Scientist: The starting design is a nanobody with this sequence: QVQLQESGGGLVQPGGSLRLSCAASGFTYDYFADSWVRQAPGEGREWVSSIWKYSGNTYYADSVKGRFTIARDNVKNTLYLLMDSLKSDDTAVYYCARENLDKDGSSFSWGQGTQVTVSS

Its target is the cell division suppressor protein YneA from Bacillus licheniformis: MKKESLIFVSLFTAVISCCILFVSFAGKIEERKQYVKIEVQEGDTLWELADRIKGGKTADKHKFIEWVADKNNLPTSVIKPGDVLILPVAKQHSDQYQLAVVE

In silico complex, binder last:
Amino acid sequence: MKKESLIFVSLFTAVISCCILFVSFAGKIEERKQYVKIEVQEGDTLWELADRIKGGKTADKHKFIEWVADKNNLPTSVIKPGDVLILPVAKQHSDQYQLAVVE
Amino acid sequence: QVQLQESGGGLVQPGGSLRLSCAASGFTYDYFADSWVRQAPGEGREWVSSIWKYSGNTYYADSVKGRFTIARDNVKNTLYLLMDSLKSDDTAVYYCARENLDKDGSSFSWGQGTQVTVSS
């Protein structure tokens, strides 16, 4: 009888823990997209980064620039060497764009 | 080259309202945002408000939040600043600016400015 009470408490605790983990995992999936952080190098511009990552369509490059400015609280599209930026690029794809990933 | 011309400045009493306009003409490169920037006598330029081209997102300096409204009419290619509840601290020359996009980065085009004076 006492052991059954301990078993129930343990199972209840495990269920609560799994629910917490599931909610955390689901929240992480919903906020998903592992965005890279990069350090701005000498000569980098948001236009050049957009061109490298998005390619030819001007509207896509503009959306990229606006997203980056909004995400990083930039008042303009101007960036300086040493700035750390969050980009809408998955970490597993960052190598193909020659990005100076910092984490 | 885009040319920017402000208008609508003037003398107004505290608590009053004023609407500034900025007409854009000439060749326009792709651009990121239009902004209002002001300069009081003896001070540096102070950013007031911006509106982004694609999203239409608007941003305001804390000093004007809730009193000023930025808007753009894309048909008339005209930027507006509606200023309500004006205070003496709002006295300045108001400039509109366009942040152009180009291959080397961004550059700014500036208007000539319009004077706003808030005094009794």

Numbering each chain sequentially, how does the nanobody sit?

Colleague: All the structures and outcomes here come from computed models of the complex, not from measurements. The binder lies across a target helix carrying H62, I65, E66, A69 and D70, and the loop that follows. In CDR1, binder F32 spans helix and loop, while D30 hydrogen-bonds to target H62. In CDR2, W52, Y54, S55 and Y59 gather around target E66 and D70. In CDR3, L101 rests against target W47, H62 and I65, while E99, S106 and F108 meet the loop at T76 and S77. This design is our first reference.

Scientist: What does F32->N do in CDR1?

Colleague: The variant ranks about the same, so the reference stays. The phenylalanine covers target I65, E66, A69, T76 and S77, whereas asparagine keeps I65 and hydrogen-bonds to H62. The pose shifts, and CDR2 trades some hydrogen bonds to target E66 for others. New polar contacts may offset the lost ring.

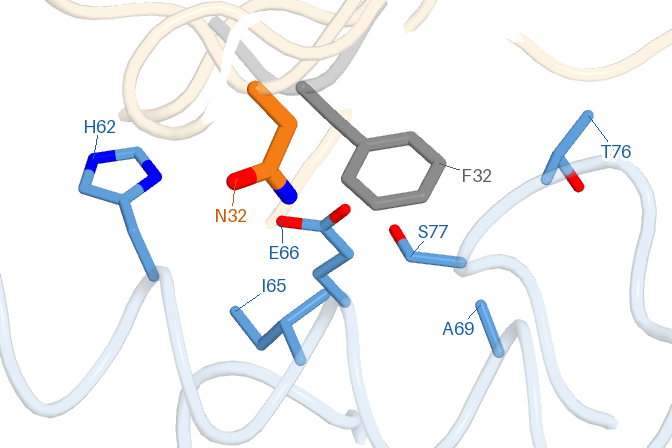
F32->N, with the old side chain gray, the new one orange, and target H62, I65, E66, A69, T76 and S77 blue. Dashes in these pictures mark polar contacts in a single prediction; a bond that most other predictions lack is treated as absent in the text.

Scientist: And K103->S in CDR3?

Colleague: It is disfavored by the calculation. The lysine only grazes target W47, yet with serine the binder has no reliable placement. That faint contact doesn't explain the loss.

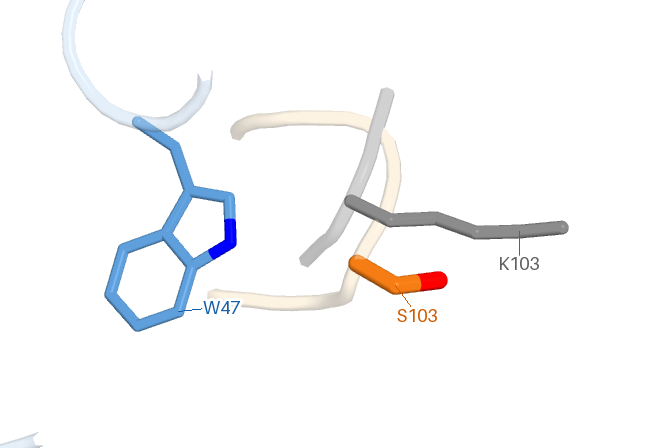
K103->S beside target W47.

Scientist: What about Y31->S together with E99->F?

Colleague: The pair ranks lower, and its pose is uncertain. Y31 in CDR1 hardly reaches target H62, but E99 in CDR3 hydrogen-bonds to both the backbone and side chain of target S77. Phenylalanine cannot make those bonds, so it is the likelier cause, though neither substitution is isolated.

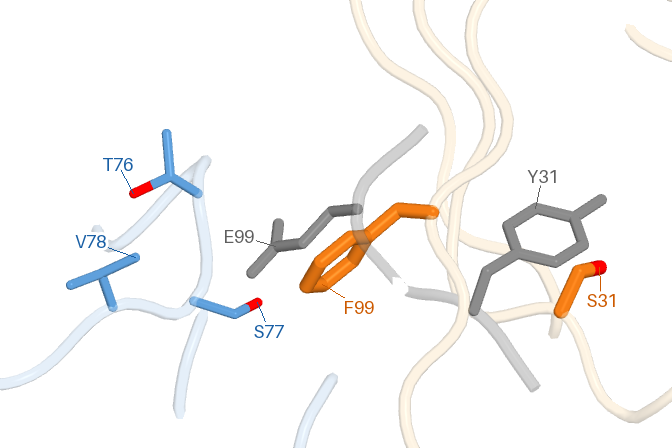
E99->F and Y31->S, with target T76, S77 and V78.

Scientist: How does S55->Y fare in CDR2?

Colleague: The modelled interface probably deteriorates. Serine hydrogen-bonds to target E66 through its backbone and its hydroxyl. Tyrosine keeps the backbone bond and lies against target K63 and E66, while binder Y54 loses contact with target H62. The added bulk may not repay the lost side-chain bond.

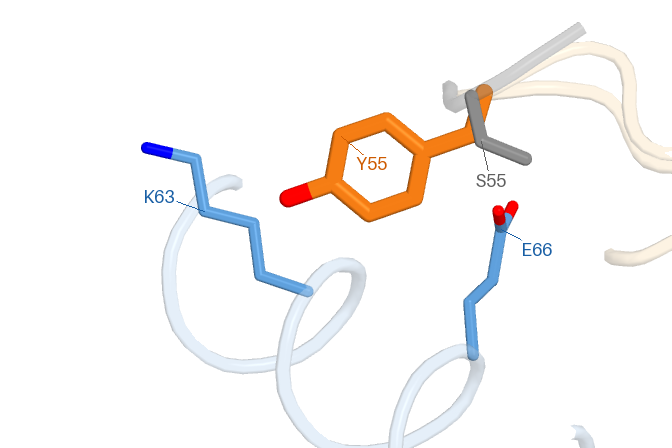
S55->Y beside target K63 and E66.

Scientist: What happens with F32->D?

Colleague: Predicted binding is essentially unchanged, and F32 stays. Aspartate exchanges the ring's broad coverage for a hydrogen bond to target H62, and brings its negative charge close to E66. Binder S50 gains a bond to the backbone of target P75, while binder Y59 loses its bond to D70. The gains and costs seem to cancel.

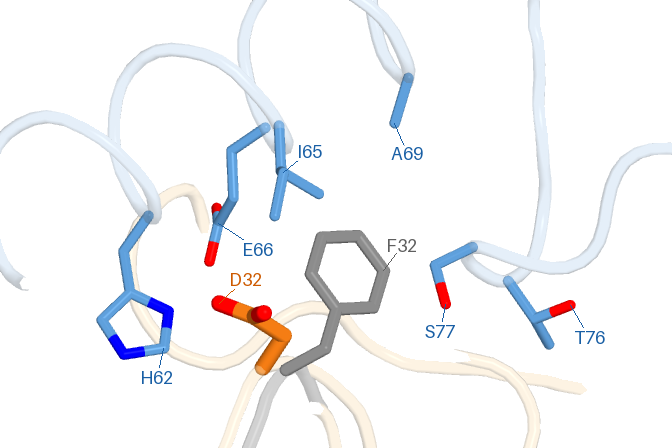
F32->D among target H62, I65, E66, A69, T76 and S77.

Scientist: And S106->Y in CDR3?

Colleague: It ranks level with the reference and isn't kept. Serine hydrogen-bonds to target S77. Tyrosine reaches across target T45, L46, W47 and S77, bonding to backbone groups there. However, the pose shifts and binder F32 leaves target E66, T76 and S77 for W47 and H62, so contact appears to be redistributed without net benefit.

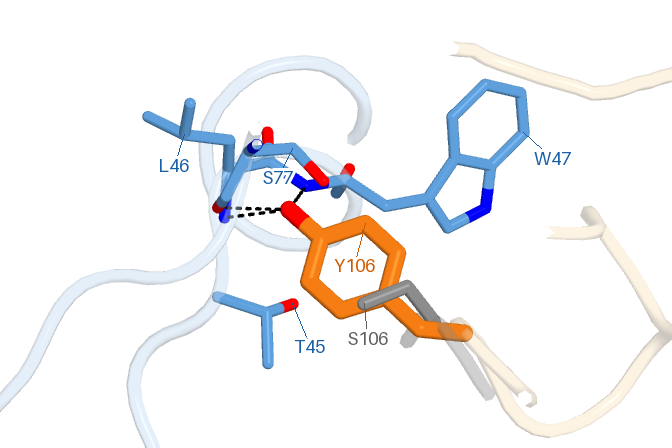
S106->Y with target T45, L46, W47 and S77, the old binder laid onto the new pose.

Scientist: What does Y54->H do in CDR2?

Colleague: The calculation shows no real preference, so tyrosine remains. Both residues make a backbone hydrogen bond to target E66. Tyrosine leans on target H62, and histidine on A59, K63 and E66. Binder D30 gains contacts while W52 loses some. Either ring seems acceptable here.

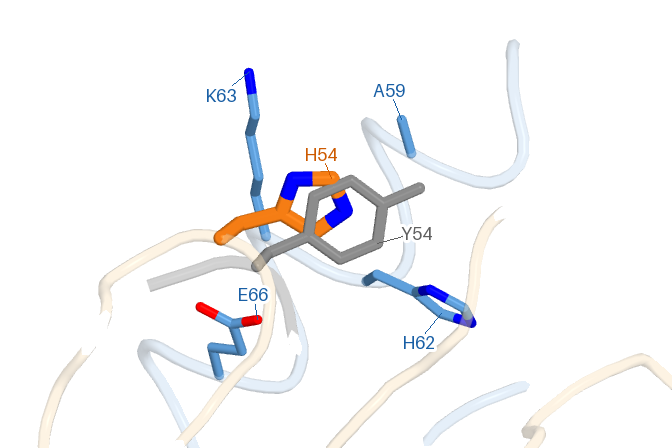
Y54->H near target A59, H62, K63 and E66.

Scientist: What about D102->S in CDR3?

Colleague: This variant is predicted to bind more tightly and becomes the reference. Aspartate only brushes target W47, and serine does little more with T45 and W47. But neighboring binder K103 now settles against target W47, although binder Y59 loses its bond to D70. The benefit may be indirect, with removal of the carboxylate letting CDR3 sit differently.

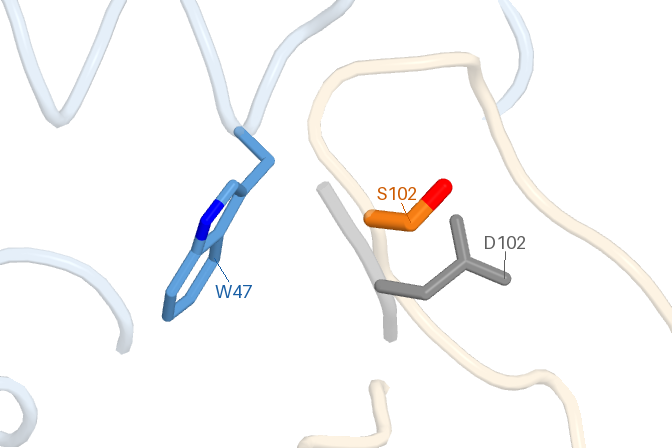
D102->S near target W47.

Scientist: On that background, how do Y54->N and S106->Q fare together?

Colleague: They are disfavored. Asparagine adds a side-chain hydrogen bond to target E66 but gives up the tyrosine's contact with H62. Glutamine bonds to target S77 as serine does. Binder F32 also loses target A69 and T76 while gaining H62. Lost packing may outweigh the added bond, but I can't assign that to either substitution.

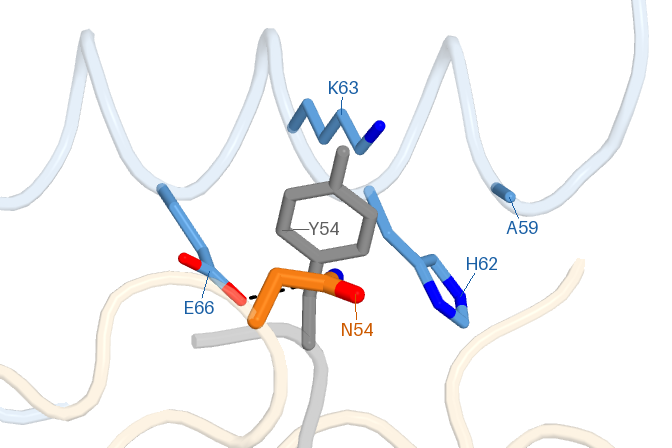
Y54->N near target A59, H62, K63 and E66.

Scientist: And S55->N?

Colleague: The variant ranks far lower. Asparagine still touches target E66, but the serine's backbone and side-chain hydrogen bonds are gone, and binder F32 loses target E66 and A69. Together with the tyrosine variant, this suggests that a small hydroxyl suits position 55 in this pose, and polarity alone isn't enough.

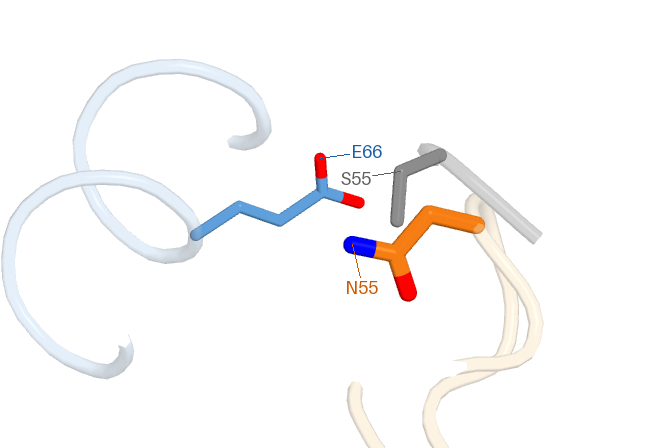
S55->N beside target E66.

Scientist: What does N100->S do in CDR3?

Colleague: It is predicted to bind much more weakly, and no dependable pose emerges. N100 has no consistent contact with the target, so the interface doesn't explain this. The asparagine might support the shape of CDR3, but that is conjecture.

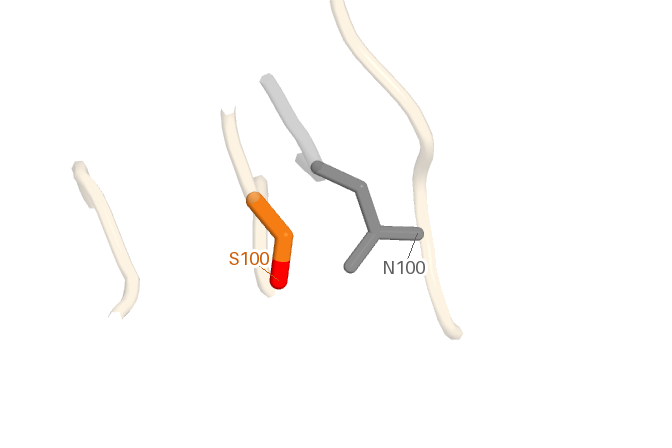
N100->S, with no target residue close enough to be drawn.

Scientist: How about F32->Y with K103->Y?

Colleague: That combination probably ranks lower. In the current reference, K103 lies against target W47, makes a backbone bond to T45 and forms a salt bridge with D51. Y103 instead touches target T58 and makes a backbone bond to W47. In the shifted pose, binder Y32 hydrogen-bonds to target H62 but leaves E66, A69 and T76. Losing the lysine's charge may matter, though the two effects aren't separated.

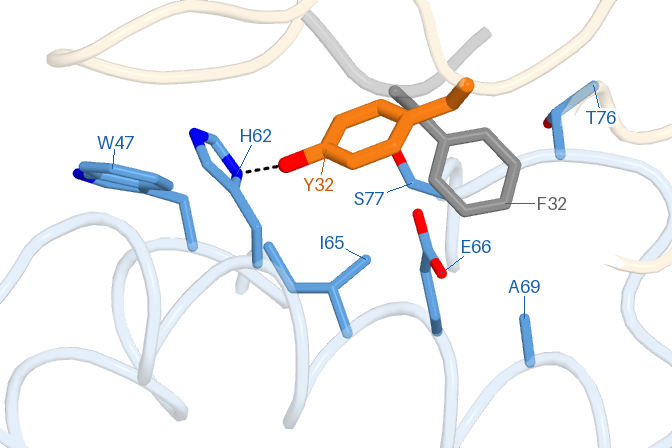
F32->Y among target W47, H62, I65, E66, A69, T76 and S77.

Scientist: And S102->Y?

Colleague: It is probably disfavored by the calculation. Like serine, tyrosine only skims target W47, so its ring adds little. The pose shifts, and binder F32 moves from target E66 and A69 toward W47 and H62. A bulky residue here may disturb how the rest sits.

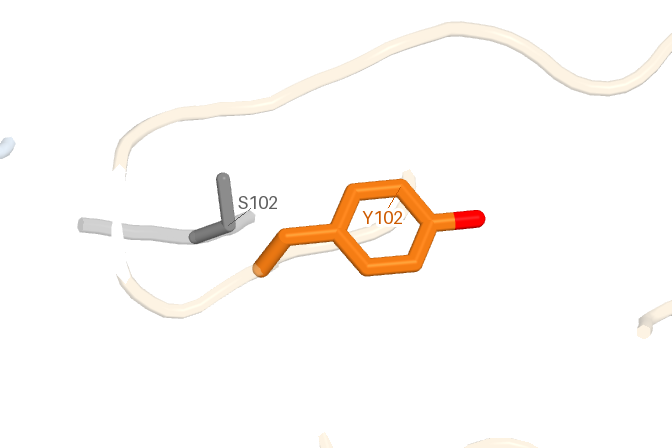
S102->Y, with the old binder laid onto the new pose and no target residue near enough to draw.

Scientist: What happens with W52->R in CDR2?

Colleague: The modelled interface improves, and this becomes the reference, carrying S102 along. Tryptophan lies over target E66, A69 and D70. Arginine forms salt bridges with E66 and D70 and hydrogen-bonds to the backbone of target L74. A long, positive side chain plausibly suits this acidic face better than a neutral ring.

The pose also shifts. The binder's framework W47 and its S50 meet target P75, and binder Y59 reaches N73, while binder Y54 loses its contact with H62 and its backbone bond to E66.

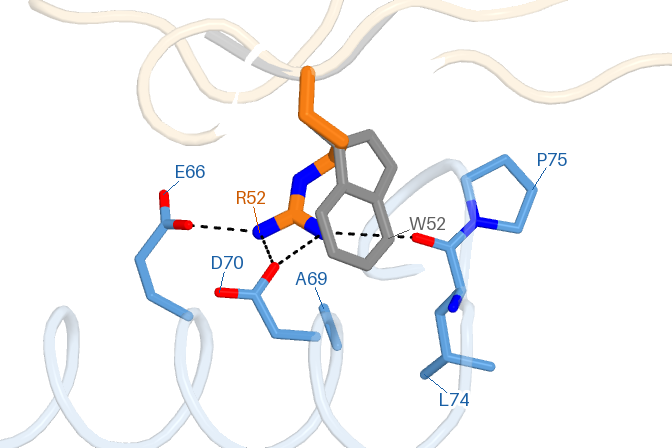
W52->R with target E66, A69, D70, L74 and P75, the old binder laid onto the new pose.

Scientist: What about S102->V together with S106->F?

Colleague: The pair ranks slightly higher, and both enter the reference. In the arginine pose, binder S102 makes a backbone bond to target H62, and S106 bonds to target W47. Valine has only glancing contact with target T58 and H62, while phenylalanine rests on I65 and S77. Binder D104 gains a backbone bond to target W47, and F108 loses target T76. Covering the nonpolar I65 may help, but neither substitution can take the credit alone.

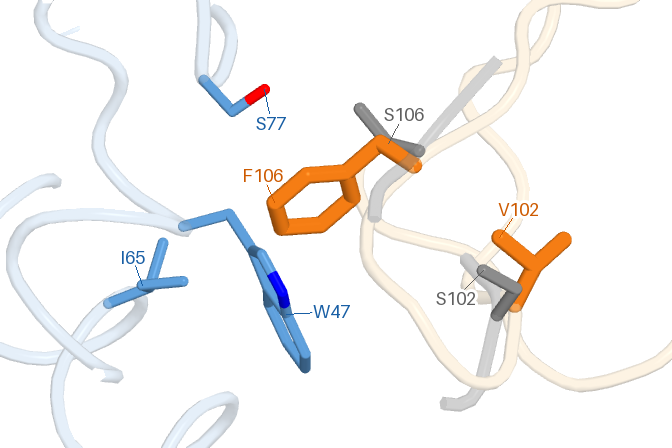
S106->F and S102->V, with target W47, I65 and S77.

Scientist: And G105->M in CDR3?

Colleague: The ranking hardly moves, so glycine stays. It sits at the fringe of target W47 and H62, and methionine merely brushes W47. Neighboring binder D104 gains contacts with target W47 and T58, without evident benefit.

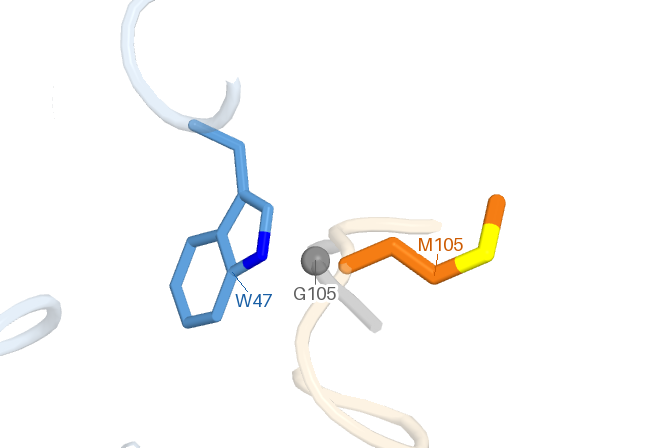
G105->M near target W47.

Scientist: How does R52->Y with F106->T fare?

Colleague: It is strongly disfavored, and the binder can't be placed with confidence. Tyrosine cannot reproduce the arginine's salt bridges to target E66 and D70, and threonine offers less surface than phenylalanine for target I65 and S77. The earlier gain from arginine alone suggests that its loss matters, but both substitutions may contribute.

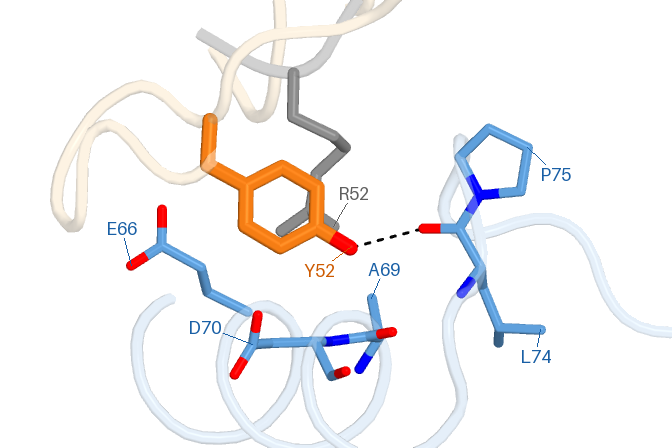
R52->Y near target E66, A69, D70, L74 and P75.

Scientist: What does S50->Q do in CDR2?

Colleague: Predicted binding is much weaker. Serine fits against target P75, whereas the longer glutamine hydrogen-bonds to that proline's backbone, and the pose shifts. Binder W47 loses P75, and R52 loses its salt bridge to target E66 and its bond to L74. The new bond seems to come at the expense of its neighbors.

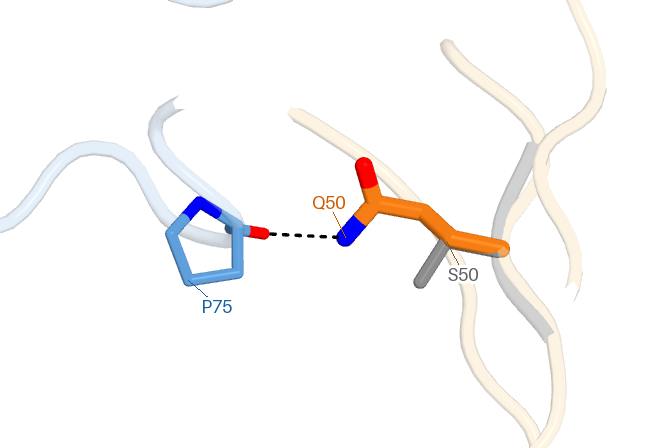
S50->Q beside target P75, the old binder laid onto the new pose.

Scientist: And E99->H?

Colleague: The modelled interface deteriorates sharply. Histidine touches target T76 and still bonds to the side chain of S77, but loses the glutamate's bond to the S77 backbone. Binder R52 also loses its bond to target L74, and Y59 leaves target N73. As the variant containing E99->F also suggests, a carboxylate may anchor this loop better than a ring can.

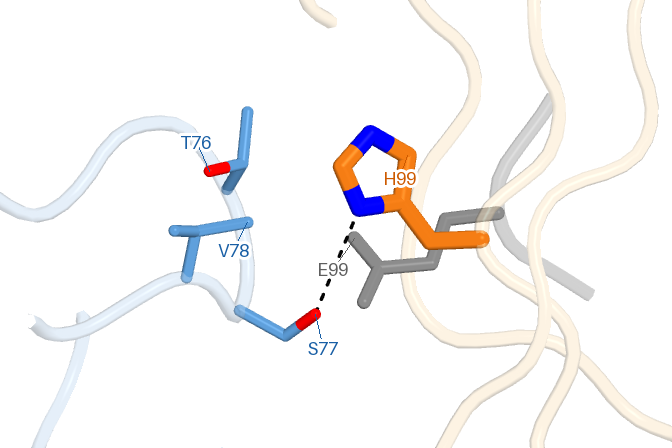
E99->H near target T76, S77 and V78.

Scientist: Which design comes out best overall?

Colleague: The one carrying W52->R, D102->V and S106->F. It ranks far higher than the start, with moderate confidence in its predicted interface. Its sequence is: QVQLQESGGGLVQPGGSLRLSCAASGFTYDYFADSWVRQAPGEGREWVSSIRKYSGNTYYADSVKGRFTIARDNVKNTLYLLMDSLKSDDTAVYYCARENLVKDGFSFSWGQGTQVTVSS

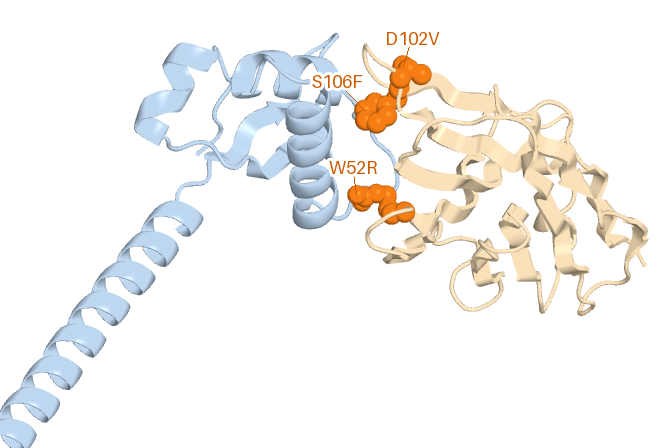
The whole final complex, with the target pale blue, the binder pale orange, and side chains that differ from the start as orange spheres.

Scientist: So what does this target want from a binder?

Colleague: The predictions favor arginine at binder position 52, pairing with target E66 and D70, and glutamate at 99, holding the backbone and side chain of target S77. Around these, binder W47, a small S50 and Y59 fit against target P75. Binder F32 and F106 cover target I65 and S77, although position 32 accepts asparagine or aspartate in the starting design, and F106 is favored only as part of a pair. At 102, the preference is for a modest, uncharged side chain.

The predictions argue against enlarging S50 or S55, putting a ring at 99, or changing N100 or K103 to serine, however little those two seem to touch at the start. They also give no reliable reward for an extra hydrogen bond when it displaces existing contacts with the acidic helix and the loop beside it.